Client: What surface does the binder cover on this target, a DUF6741 domain-containing protein from Agaricales?

The target sequence: MPHLTGLNQHPFSTFRQIRFKRKGAFSAGVTLAEAQAHIRLSHNDHYTIYDLNADGRGTIHLSVTWNGYPQMAYQIPLDSRTGRFSLETLARRISRACVHYLQSNGIPVARDRIELHHIEEVTHGVWQPMLRAI

The starting binder, a 65-residue minibinder: MRTIRITVDSSDSLAVMKRAAEVYDANPDADAVEAEASDGTVYRIEIGEEGELMLYVIRPPRRRR

Structure prediction before any mutation:
Amino acid sequence: MPHLTGLNQHPFSTFRQIRFKRKGAFSAGVTLAEAQAHIRLSHNDHYTIYDLNADGRGTIHLSVTWNGYPQMAYQIPLDSRTGRFSLETLARRISRACVHYLQSNGIPVARDRIELHHIEEVTHGVWQPMLRAI
Amino acid sequence: MRTIRITVDSSDSLAVMKRAAEVYDANPDADAVEAEASDGTVYRIEIGEEGELMLYVIRPPRRRR
């Protein structure tokens, strides 16, 4: 039984993910352009800063990668007032960081051709966006 | 324009960003932080329009590390 207690910290745990689903849509995914255009999202008020393991300033770190390009880190404020934050605001700020990353690396893909599906926590308070070209 | 220059004992951009955030806490009026990583990479960190800390490379890592 070498993996029951050591492989995954907790057998019932999954990696934390937060999906971005447009209000009324069947499936998750918004383009970076949609995220910046104040598109309405399902479950906008569902999450707390504790769900994201935010630091004492109410911020998270975003680790952005694209195939063949260096990983870069960003800090994203959640602007929580009561411990809850706006998922629409988070998606917009993630999109701004992702666009900054793409532009800084000279990656010639338009923001309406890149989908943000979810973020996944890779370590405490550090999240990686799942992006794909469409 | 006030740019604060620091050295970070890591080549990991996350470590650089965390150190830059501390510098901004102590120096909220700074226009930028420039951080040299242990591999010679120089990063620039600026505050985005919505309060993000944005990081980009202004000098690539040394080839020999």

Consultant: It covers an exposed strand edge around the target's M72 to Q75, with H61 and R57 on one side and a helix bearing R92, R93, R96 and H100 on the other. The binder meets it mainly with its first helix and fourth strand. All structures and binding effects here are computed, not measured, and may be mistaken.

Client: I'll call the best design so far the incumbent. Should G51K with L55E be avoided? Binder G51 grazes the target's P77, and L55 packs against its M72.

Consultant: Yes, predicted binding drops sharply, and no reliable pose emerges. A charge beside greasy M72 may be costly, but either mutation could be responsible.

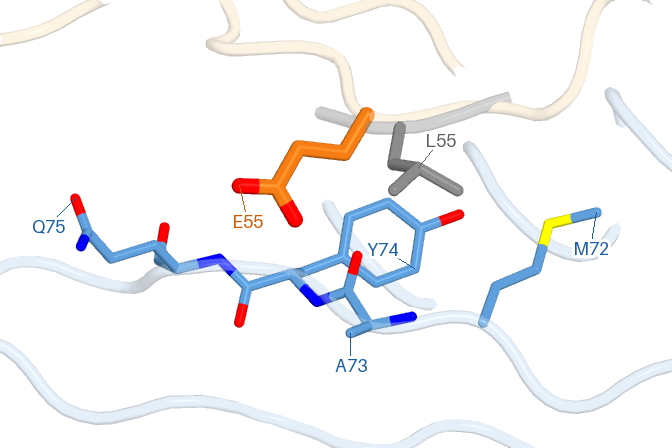
L55E overlaid on the incumbent's pose near M72 and Y74, with the old side chain gray, the new one orange and target residues blue. Only one of the repeated predictions is pictured each time, with dashes for its possible hydrogen bonds; the text counts only contacts that most of the models share.

Client: Suppose E22D is introduced in the binder's helix, where E22 has no lasting target contact. What happens?

Consultant: Binding likely improves, and this becomes the incumbent. D22 forms a salt bridge with the target's R57. The shorter side chain may suit the spot, though the bridge need not be the whole reason.

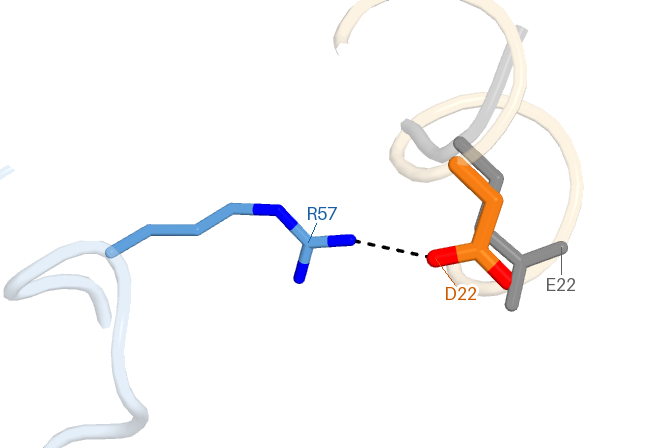
E22D beside the target's R57.

Client: Does D25H with L55I give the target a stronger partner? Helix residue D25 packs and forms a salt bridge with target R57, while L55 rests on M72.

Consultant: No, a far weaker one is predicted, with no dependable pose. Losing the acid is a plausible cause, but this pair cannot separate the two mutations.

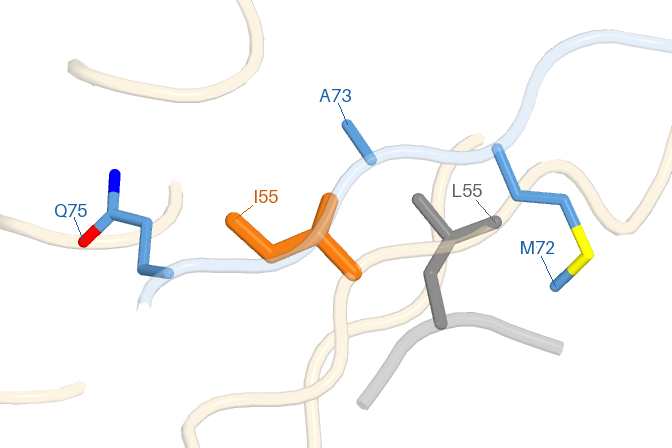
L55I near the target's M72, A73 and Q75.

Client: Should I avoid A21E with L55V? Helix residue A21 brushes target R57 and Q75, and L55 lies against M72.

Consultant: Yes, modelled binding falls steeply and the placement is uncertain. Glutamate may crowd a tight spot, or valine may fall short of M72.

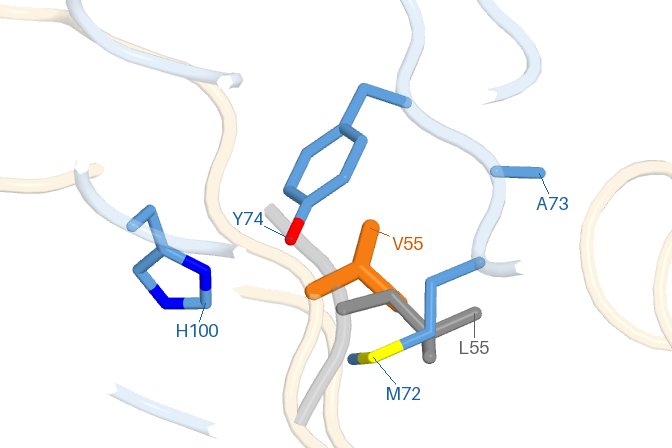
L55V overlaid on the incumbent's pose near the target's M72, Y74 and H100.

Client: What if D25H comes alone, replacing the acid that pairs with target R57?

Consultant: Binding probably weakens greatly, with no trustworthy pose. Mostly neutral histidine cannot replace a carboxylate against arginine. This could account for the earlier D25H pair without implicating L55I.

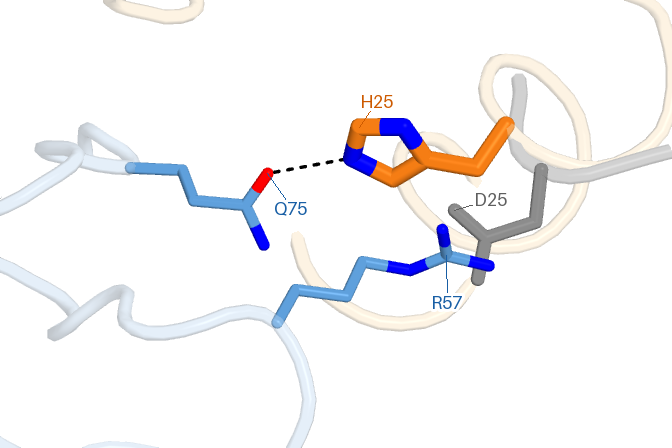
D25H near the target's R57 and Q75.

Client: Do A21G and E49A make a stronger partner? A21 skims target R57 and Q75, and loop residue E49 skims R96.

Consultant: Yes, the prediction is stronger, and both carry forward. Their contacts stay marginal, but binder L55 gains a backbone hydrogen bond to target Y74. Smaller side chains may let the binder settle closer, though neither earns the credit alone.

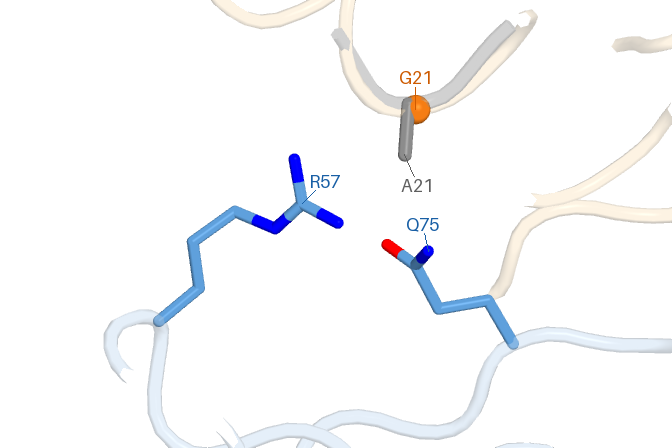
A21G near the target's R57 and Q75.

Client: On this incumbent, should D25H with L55I be avoided? D25 still pairs with target R57, and L55 now touches both M72 and Y74.

Consultant: Yes, expected binding plunges and no pose is convincing. The lost D25 salt bridge remains the simplest explanation.

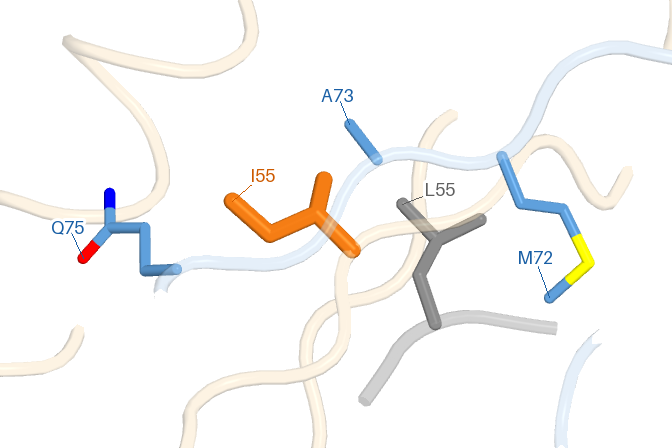
L55I beside the target's M72, A73 and Q75.

Client: Suppose Y56T goes into the fourth strand, where Y56 packs against target H100?

Consultant: Binding probably changes little, so the incumbent stays. T56 hydrogen-bonds to H100, while binder L55 loses its backbone bond to Y74. The gains and losses may cancel.

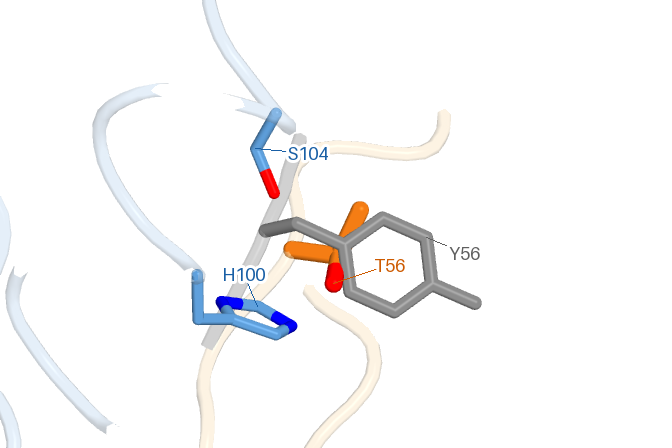
Y56T near the target's H100 and S104.

Client: Is S13E with G48D a stronger partner? Helix residue S13 hydrogen-bonds to target Q71 and the backbone of Q71 and A73; G48, in the third strand, just reaches R96.

Consultant: No, it is predicted to be much weaker, without a settled pose. Glutamate probably cannot reproduce serine's close bonds to the backbone, though replacing the glycine may also hurt.

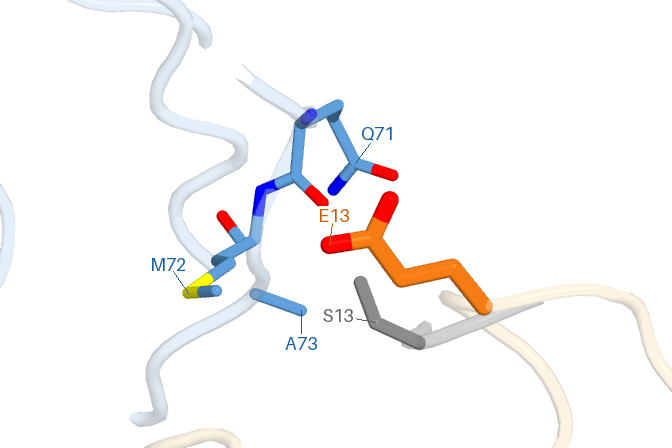
S13E overlaid on the incumbent's pose near the target's Q71, M72 and A73.

Client: Should A49W be avoided? That loop alanine only grazes target R96.

Consultant: Yes, computed binding drops heavily. W49 does pack against R96, but binder E52 stops packing there, L55 loses its bond to Y74, and V57 leaves M72. The large ring seems to gain one contact by dislodging the strand.

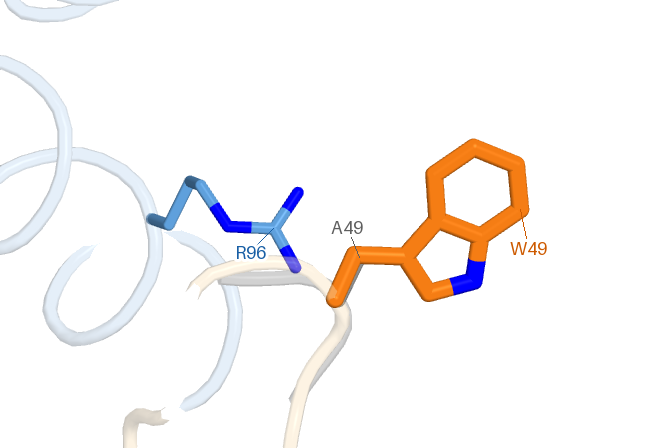
A49W beside the target's R96.

Client: What happens with A49Q and L53H? A49 brushes target R96, while L53 packs on Q75 and pairs with it backbone to backbone.

Consultant: Binding likely weakens a great deal, and the pose is unresolved. Histidine may disturb the strand pairing, or position 49 may again object to bulk.

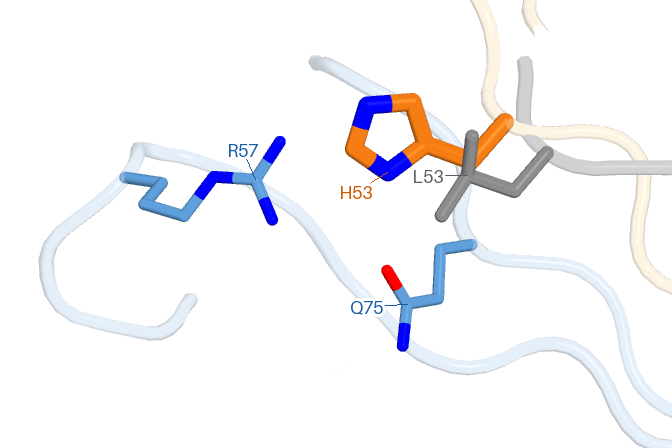
L53H near the target's R57 and Q75.

Client: Does K18N with E50W offer a stronger partner? Helix residue K18 leans on target H61. Loop residue E50 lies against R92, R93 and R96, forming salt bridges with the first two.

Consultant: No, the model gives a far weaker one with no clear pose. Tryptophan cannot balance those arginines' charge, and asparagine may not reach H61; their shares are unknown.

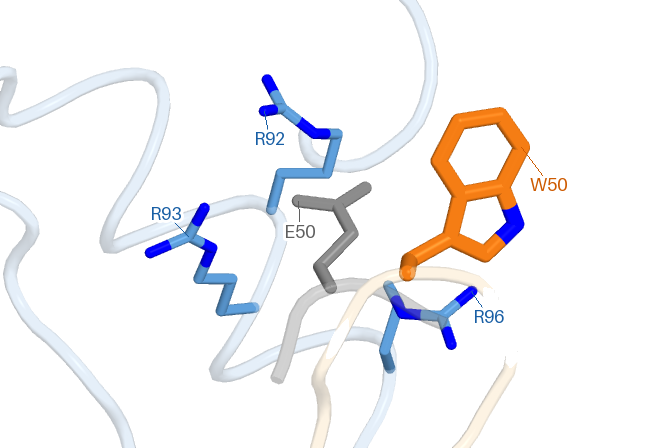
E50W overlaid on the incumbent's pose near the target's R92, R93 and R96.

Client: Should L14W with E50D be avoided? Helix residue L14 nestles against target H61, A73 and V126, and E50 bridges R92 and R93.

Consultant: Yes, predicted binding collapses, leaving no credible pose. Tryptophan may overfill the leucine's site, or aspartate may be too short despite keeping the charge.

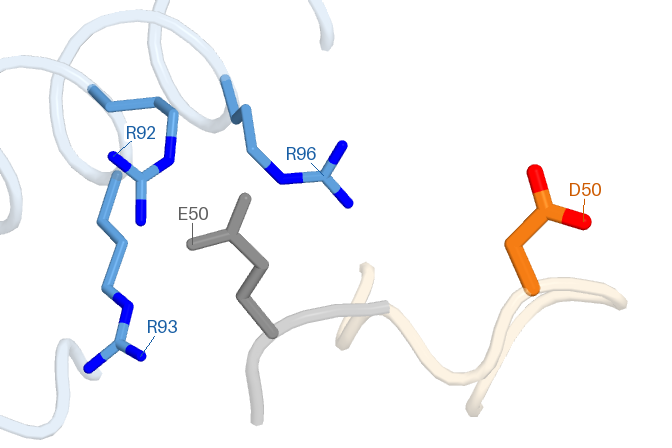
E50D overlaid on the incumbent's pose near the target's R92, R93 and R96.

Client: Suppose L55I and Y56T come together? L55 packs on target M72 and bonds to Y74 through the backbone, and Y56 rests on H100.

Consultant: Binding likely improves, making this the incumbent. I55 keeps the backbone bond and packs against both M72 and Y74. T56 only skims M72, H100 and S104, while binder Y43 now reaches M72. Both new residues are beta-branched, which suits a strand. Since Y56T alone looks neutral, isoleucine appears to make the difference, at least alongside threonine.

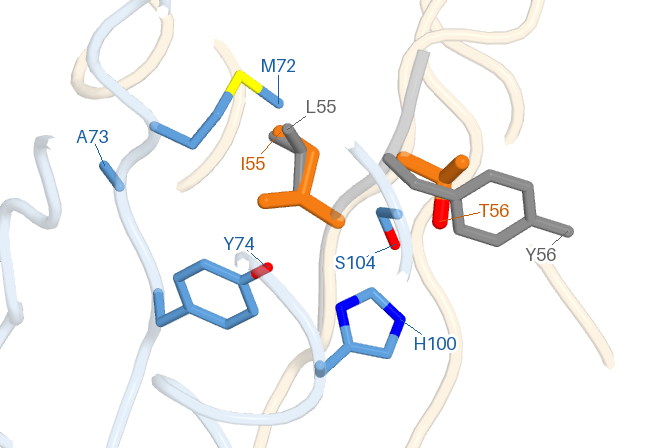
L55I and Y56T near the target's M72, Y74, H100 and S104.

Client: Do S13A and M17L make a stronger partner? S13 hydrogen-bonds to target Q71 and the A73 backbone, and helix residue M17 spans H61, A73, Y74 and Q75.

Consultant: No, a much weaker one is expected, with no firm pose. Alanine lacks the hydroxyl, and branched leucine may not fit where flexible methionine does. Either could suffice.

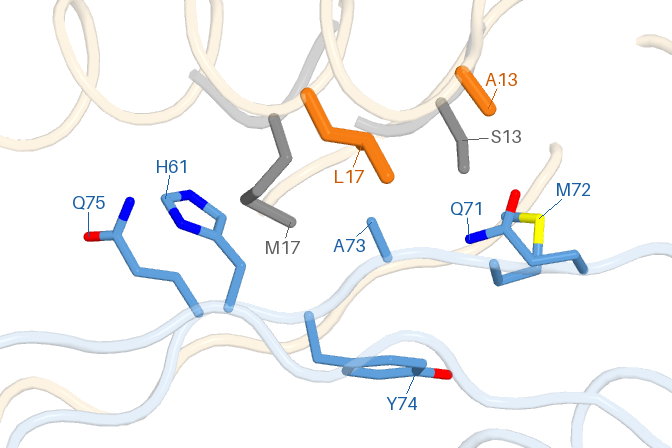
S13A and M17L overlaid on the incumbent's pose near the target's H61 and Q71 to Q75.

Client: Should S13M with L53W be avoided? S13 bonds to target Q71 and A73, and L53 pairs with Q75.

Consultant: Yes, modelled binding falls sharply and the binder finds no reliable placement. Methionine removes the hydroxyl, and tryptophan may crowd the paired strands; their effects cannot be separated.

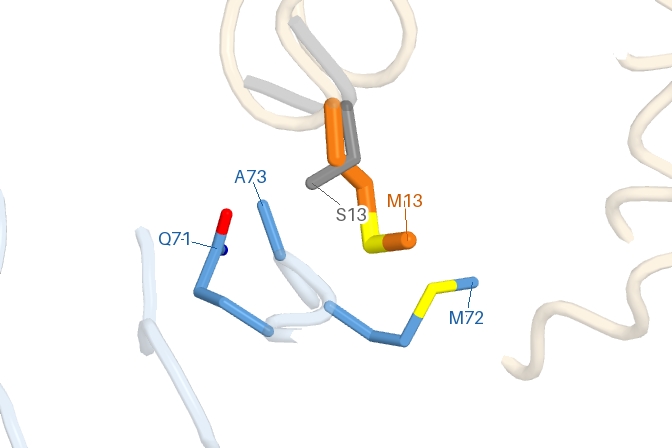
S13M overlaid on the incumbent's pose near the target's Q71, M72 and A73.

Client: What if D22S replaces the aspartate that forms a salt bridge with target R57?

Consultant: Probably little changes, and the incumbent stands. S22 has no persistent target contact, so this bridge seems dispensable here. The contacts therefore don't fully explain the earlier gain from E22D.

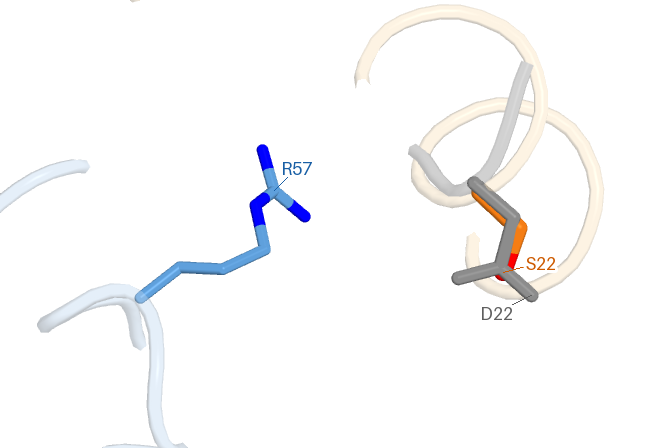
D22S near the target's R57.

Client: Which design is best overall?

Consultant: The one carrying A21G, E22D, E49A, L55I and Y56T. It is predicted to bind far better than the start, with a confidently modelled interface.

Its sequence: MRTIRITVDSSDSLAVMKRAGDVYDANPDADAVEAEASDGTVYRIEIGAEGELMITVIRPPRRRR

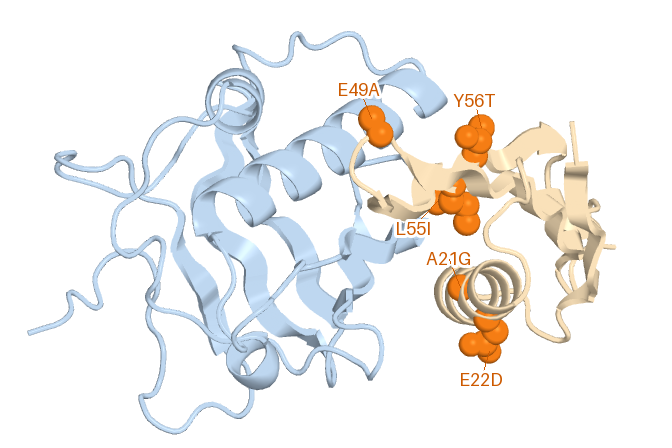
The final complex, with the target pale blue, the binder pale orange and side chains that differ from the start as orange spheres.

Client: What does this target want from a binder?

Consultant: The predictions favor a strand that pairs with the target's Y74 and Q75, with hydrophobic side chains along it. Binder L53 lies on Q75, M54 reaches Y74 and the target's helix, and I55, V57 and Y43 gather around M72. Isoleucine at 55 does well with threonine at 56.

They also favor acids facing the arginines: binder D25 at R57, E50 at R92 and R93, and E52 at R96. The evidence is clearest for D25, while position 22 accepts aspartate or serine.

In the binder's helix, keep the small hydroxyl of S13 by the target's Q71 and A73, and keep L14, M17 and K18 against H61, though these are only ever changed in paired mutations. Small residues are favored at 21 and 49. Avoid histidine at 25 and tryptophan at 49, and be wary of charge at 55 or bulky rings at 14, 50 and 53.